User: Which surface of the lasso peptide biosynthesis B2 protein from Lachnospiraceae does this minibinder cover?

Target: MNVVNFFKINPNKKMTLAIYGLTAFYRAQMLLIPSKKLEQHWGDKGVESPEEDTREHYWYAYCVSCEVNRIADKTPWESKCLVRALTARFLLHRKSILTTMYLGVGKDEQGSMIAHAWLRCGDKYVTGGDGSSYATVAKFCM

Starting binder: MKEFKRIMEKVERGEATEEDVLRAIILFLSYSPNMEKSPEMEKIFLEKGEKFEKLAKKLKAER

Expert: It covers a largely hydrophobic stretch of strands, including target V105, M113, A115 and V137, and neighboring helices around S35 and L82. The structures and outcomes here are all computational predictions, judged at the interface, and none is measured. Each design is compared with its parent, the best design so far.

User: What do R23K and S30D do together?

Expert: They are predicted to destabilize the complex. In the parent's second helix, R23 forms a salt bridge with target E39 and hydrogen bonds to the backbone of target S35, while S30 touches target R27 and M30. The variant cannot be placed reliably, so its contacts are unknown, and neither mutation can be blamed alone.

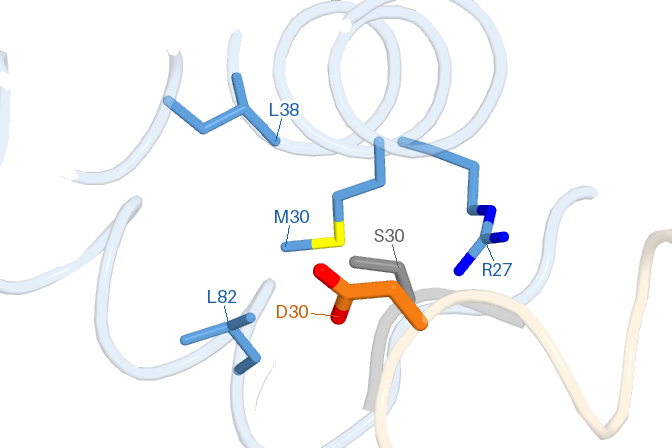
S30D beside target R27, M30, L38 and L82, with the old side chain gray, the new one orange and target residues blue. In every panel, a dashed line is a polar contact in that particular model; the discussion ignores those that don't recur across predictions.

User: And L29Y?

Expert: This design is less likely to bind, by the model. Binder L29 nestles against target L82, A115 and H116. A larger, more polar tyrosine may fit poorly there, though no dependable pose confirms it.

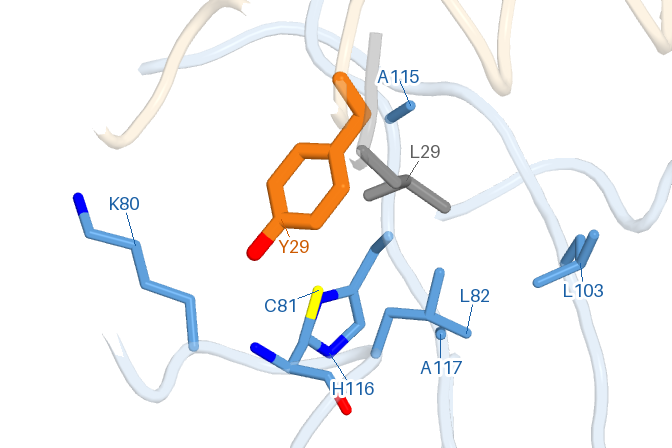
L29Y laid onto the parent's pose, near target L82, A115 and H116.

User: What about I26W, one turn back?

Expert: It is predicted to destabilize the complex, so the starting design remains the parent. Binder I26 rests against target S35 and W42. The variant's placement is uncertain, but the indole ring may be too bulky for that space.

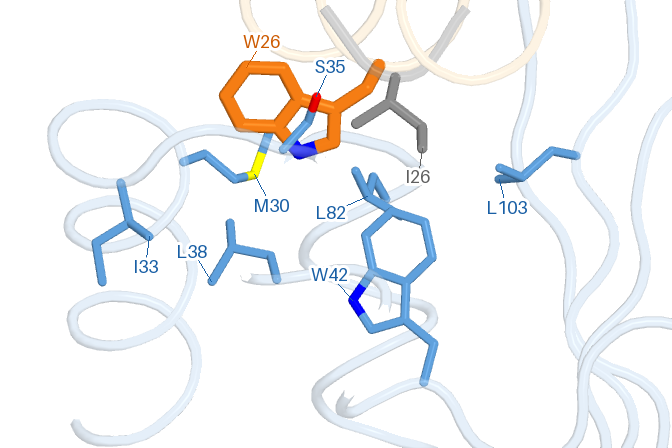
I26W among target S35, L38, W42 and L103.

User: How does F45K fare, in the third helix?

Expert: By the model, it is far more likely to bind, and it becomes the parent. The phenylalanine lies against target M113, and lysine keeps that contact while adding a backbone-to-backbone hydrogen bond with it. Binder F4 also reaches M113, and binder E36 pairs with target K80. Since the new hydrogen bond uses only main-chain atoms, lysine may help indirectly, letting the binder settle against the strand.

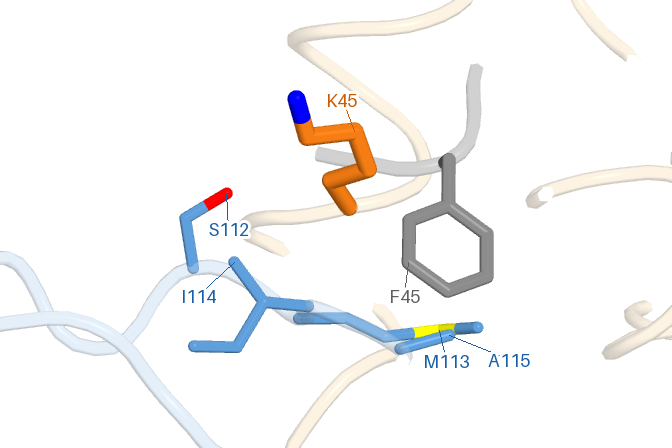
F45K beside target S112, M113 and I114.

User: What happens with L29V on that parent?

Expert: Binding becomes less likely, by the model. Valine still touches target L82, A115 and H116 and adds C81, while binder Y31 gains a backbone hydrogen bond to target K80. These contacts don't explain the loss, but together with L29Y it suggests that leucine's size and shape suit the site.

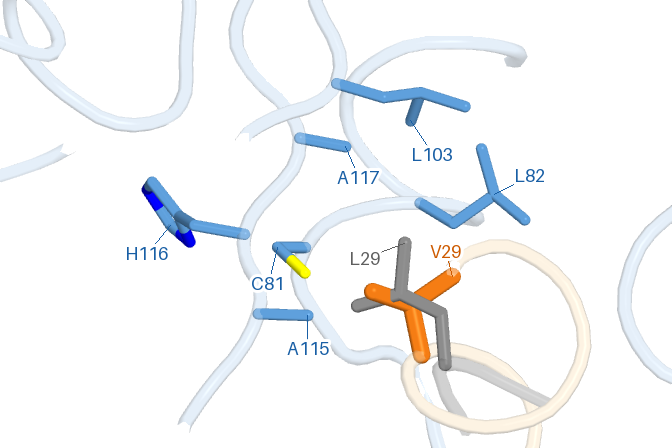
L29V among target C81, L82, A115 and H116.

User: And K45Q with E53Q?

Expert: The pair is predicted to destabilize the complex greatly. Binder Q45 keeps the backbone bond to target M113 but trades packing for another hydrogen bond. Binder Q53 still lies along target V105, G106 and K107, but cannot make the glutamate's salt bridge to K107. The bridge from binder E36 to target K80 also disappears. Lost charge pairing is a plausible cause, though the two mutations aren't separated.

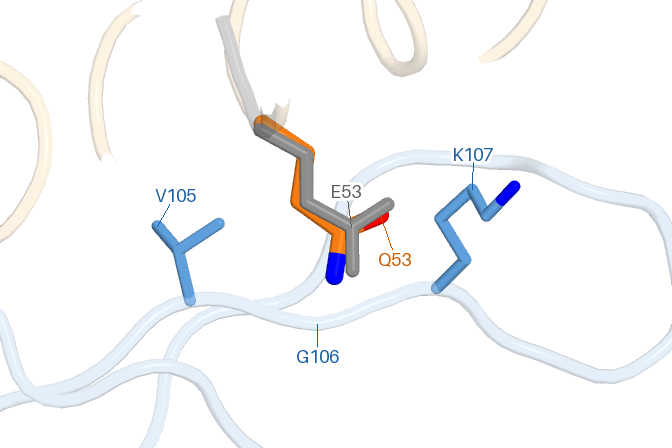
E53Q beside target V105, G106 and K107.

User: What does L46S do?

Expert: Predicted stability is essentially unchanged, and the parent stays. The leucine leans on target S112, which serine only grazes, and binder I25 loses contact with target L103 and V105. This packing seems to contribute little.

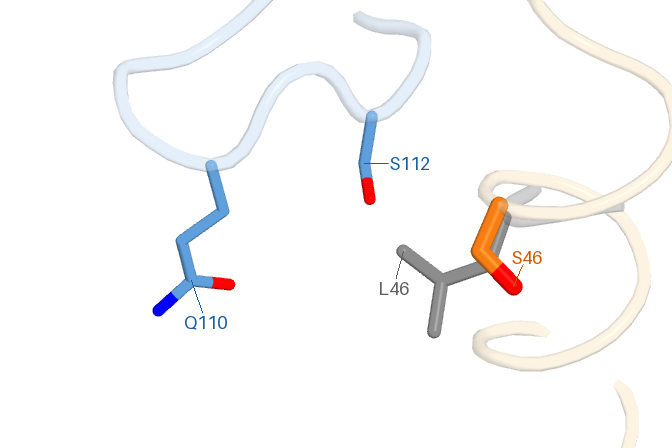
L46S near target Q110 and S112.

User: How about reversing a charge with K60E?

Expert: That is predicted to stabilize the complex and is carried forward. Near the end of the third helix, the lysine touches target T136. Glutamate contacts both A135 and T136 and hydrogen bonds to the T136 backbone, while binder K57 lets go of A135. A carboxylate can accept a bond from a backbone amide, which may explain the gain.

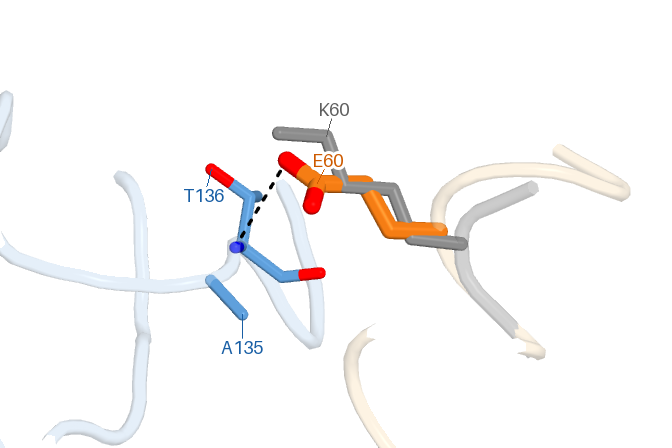
K60E beside target A135 and T136.

User: What about K45V?

Expert: The model makes this design less likely to bind. Valine still touches target M113, but the backbone hydrogen bond goes. Binder F4, E36 and L46 also lose their respective contacts with target M113, K80 and S112. As with phenylalanine, hydrophobic contact alone seems a poor substitute for the arrangement lysine supports.

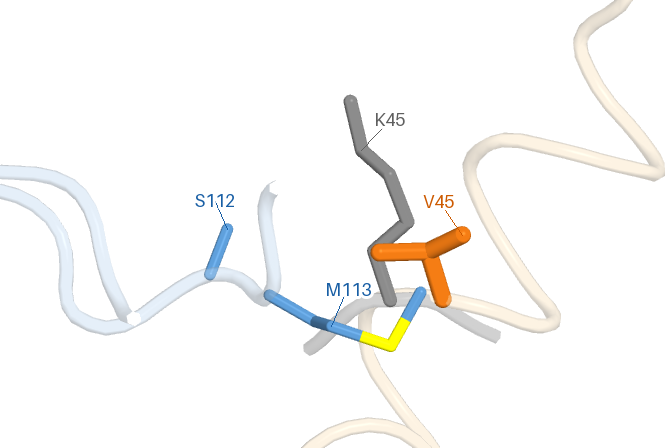
K45V next to target S112 and M113.

User: And E50K with E60M?

Expert: Together they are predicted to destabilize the complex. Binder E50 only brushes target K107, and K50 has no lasting partner. Binder M60 retains contact with target T136 but loses the hydrogen bond and the contact with A135. Farther away, binder R23 loses its bonds to target S35 and E39. Either mutation could be responsible.

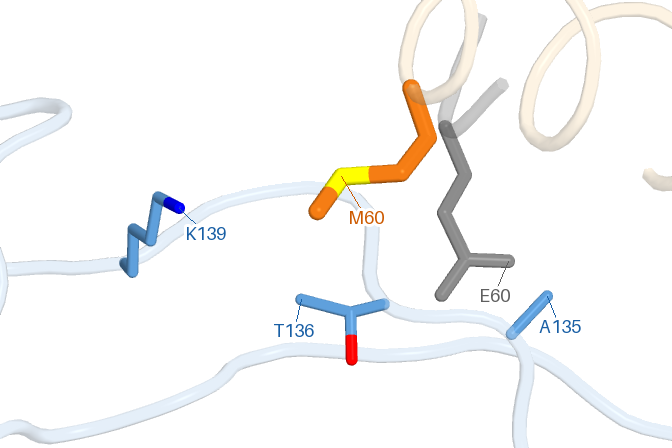
E60M near target A135, T136 and K139.

User: What comes of F52D?

Expert: This design is far less likely to bind, by the model. Binder F52, in the third helix, covers target V105 and M113. No trustworthy pose emerges for the variant, but replacing an aromatic ring with a small charged group on a greasy surface is probably costly.

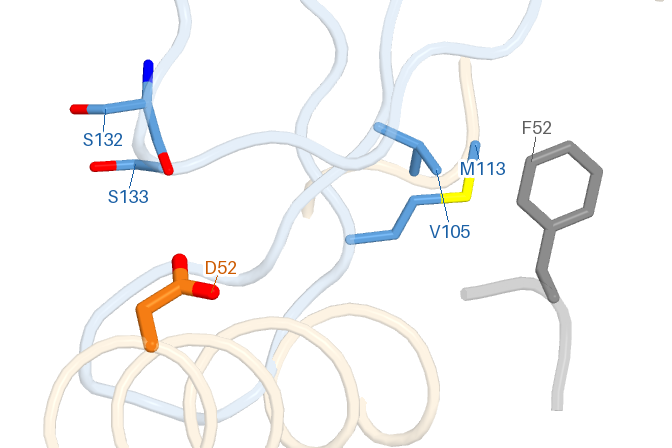
F52D laid onto the parent's pose, near target V105 and M113.

User: How do E19N and S30Y fare together?

Expert: They are predicted to destabilize the complex severely. Binder E19 forms a salt bridge with the target's K45, despite sitting near the like charge of target E39, whereas asparagine makes no persistent contact. Binder Y30 spreads over target M30, S35, L38 and L82 but lacks the serine's backbone bond to R27. Binder R23, I26 and L29 each lose a contact too. Crowding by the ring, the missing bridge or both may be the cause.

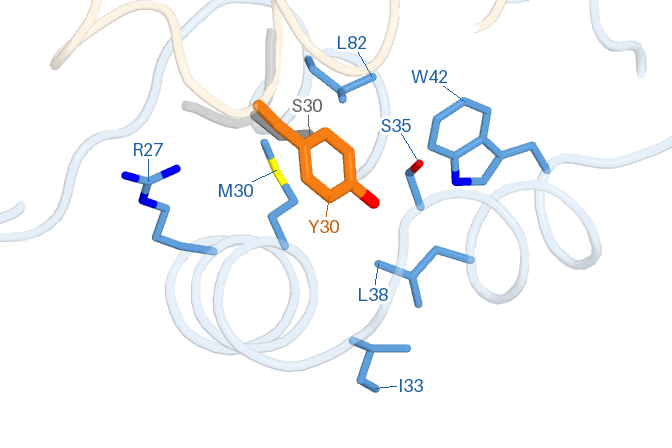
S30Y among target M30, S35, L38 and L82.

User: And L27H, in the same helix?

Expert: Binding is much less likely, by the model. Binder L27 sits against target S35, and histidine keeps no regular contact. Binder E36 loses its bridge to target K80, and binder K45 its packing against target M113. The effects at a distance suggest that the whole binder sits differently.

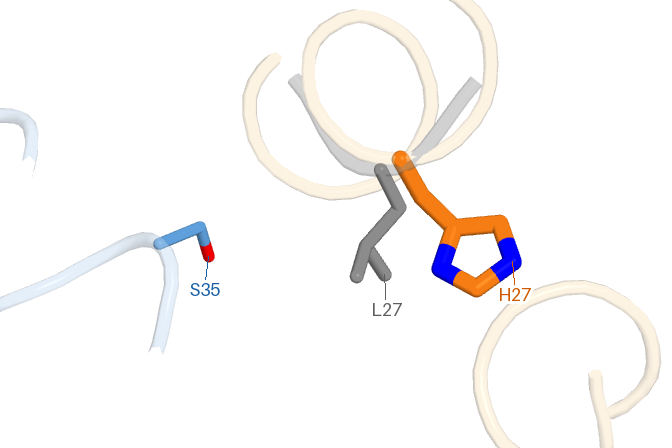
L27H beside target S35.

User: What does S30Q do alone?

Expert: It is predicted to stabilize the complex, giving a new parent. Glutamine gives up the backbone bond to target R27, but hydrogen bonds to the backbones of target M30 and I33 and extends its packing from M30 to S35 and L38. Binder M8 gains contact with target M113 as binder K45 loses its packing there. A flexible, neutral amide apparently reaches groups that serine cannot.

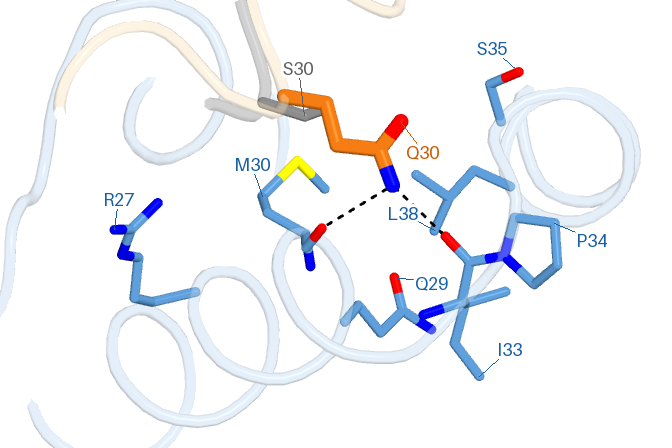
S30Q among target M30, I33, S35 and L38.

User: What about I25V with F28A?

Expert: By the model, this design is more likely to bind, and both mutations are kept. In the second helix, I25 touches target V105, A115 and V137, while valine reaches only V137. Binder F28 covers target M113, I114 and A115, while alanine just skims M113 and A115. Binder K45 regains its packing against M113. The thinner contacts don't readily explain the gain, although smaller side chains might ease the fit. Neither mutation can be credited alone.

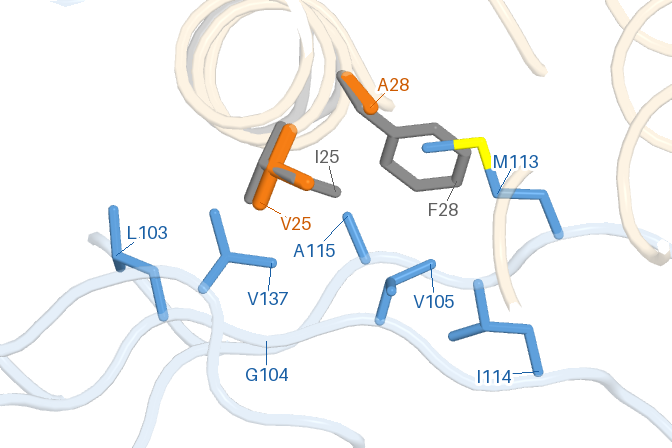
I25V and F28A facing target V105, M113, A115 and V137.

User: And M8V, in the first helix?

Expert: The mutation is predicted to destabilize the complex. Methionine reaches target M113, and valine is probably too short to do so. Binder V25 and F52 also lose contact with target V137 and V105, respectively, although binder R23 gains packing against target S35.

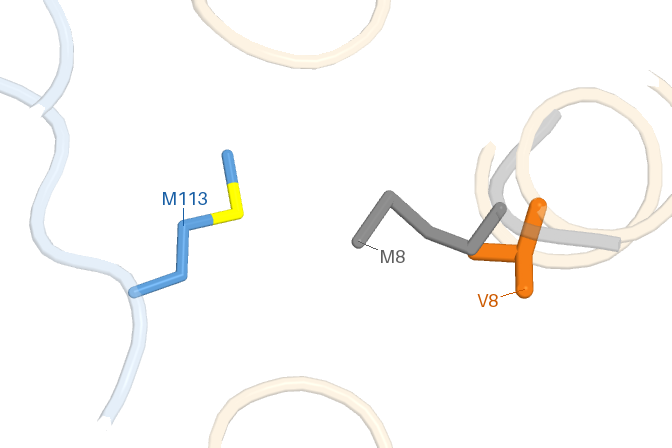
M8V near target M113.

User: What do V25R and R63V do?

Expert: They make binding far less likely, by the model. Binder V25 rests on target V137, and the binder's terminal R63 hydrogen bonds to the backbone of target T136. The variant has no reliable placement. Arginine may bring bulk and charge onto hydrophobic strands, and valine's side chain cannot hydrogen bond, but their separate effects are unknown.

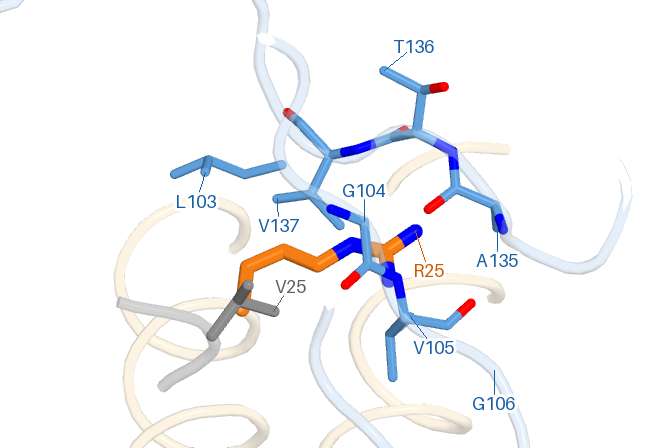
V25R laid onto the parent's pose, near target L103, V105 and V137.

User: Which design ranks best overall?

Expert: The one carrying I25V, F28A, S30Q, F45K and K60E. By the model, it is far more likely to bind than the start, and its interface is predicted with confidence.

Its sequence: MKEFKRIMEKVERGEATEEDVLRAVILALQYSPNMEKSPEMEKIKLEKGEKFEKLAKKLEAER

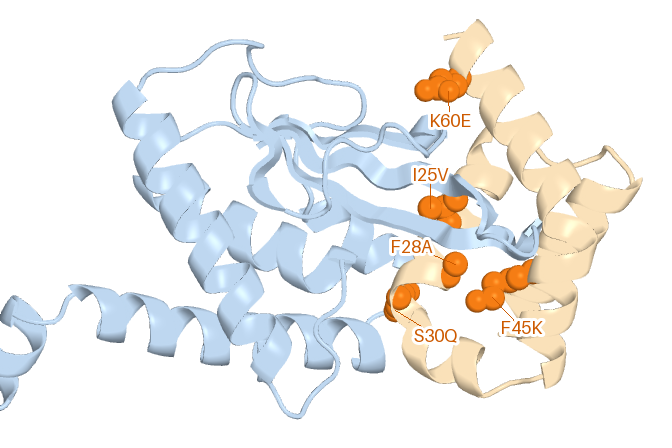
The final complex, with the target pale blue, the binder pale orange and side chains that differ from the start as orange spheres.

User: So what does this target want from a binder?

Expert: The predictions favor a hydrophobic center of well-matched size: binder I26 against target W42, L27 near target S35, L29 against target L82 and A115, and F52 over target V105 and M113. They also favor the long methionine at binder position 8, and the smaller V25 and A28 as a pair.

Around that center, they favor hydrogen bonds to the target's backbone, from the binder's Q30 and E60 side chains and its main chain at K45. The best design also holds salt bridges from binder E19, R23, E36 and E53 to target K45, E39, K80 and K107, respectively, though none is tested alone.

The predictions disfavor tryptophan at binder position 26, histidine at 27, tyrosine or valine at 29, phenylalanine or valine at 45, and aspartate at 52. Arginine at 25 and aspartate or tyrosine at 30 also look risky, though that evidence comes only from paired mutations.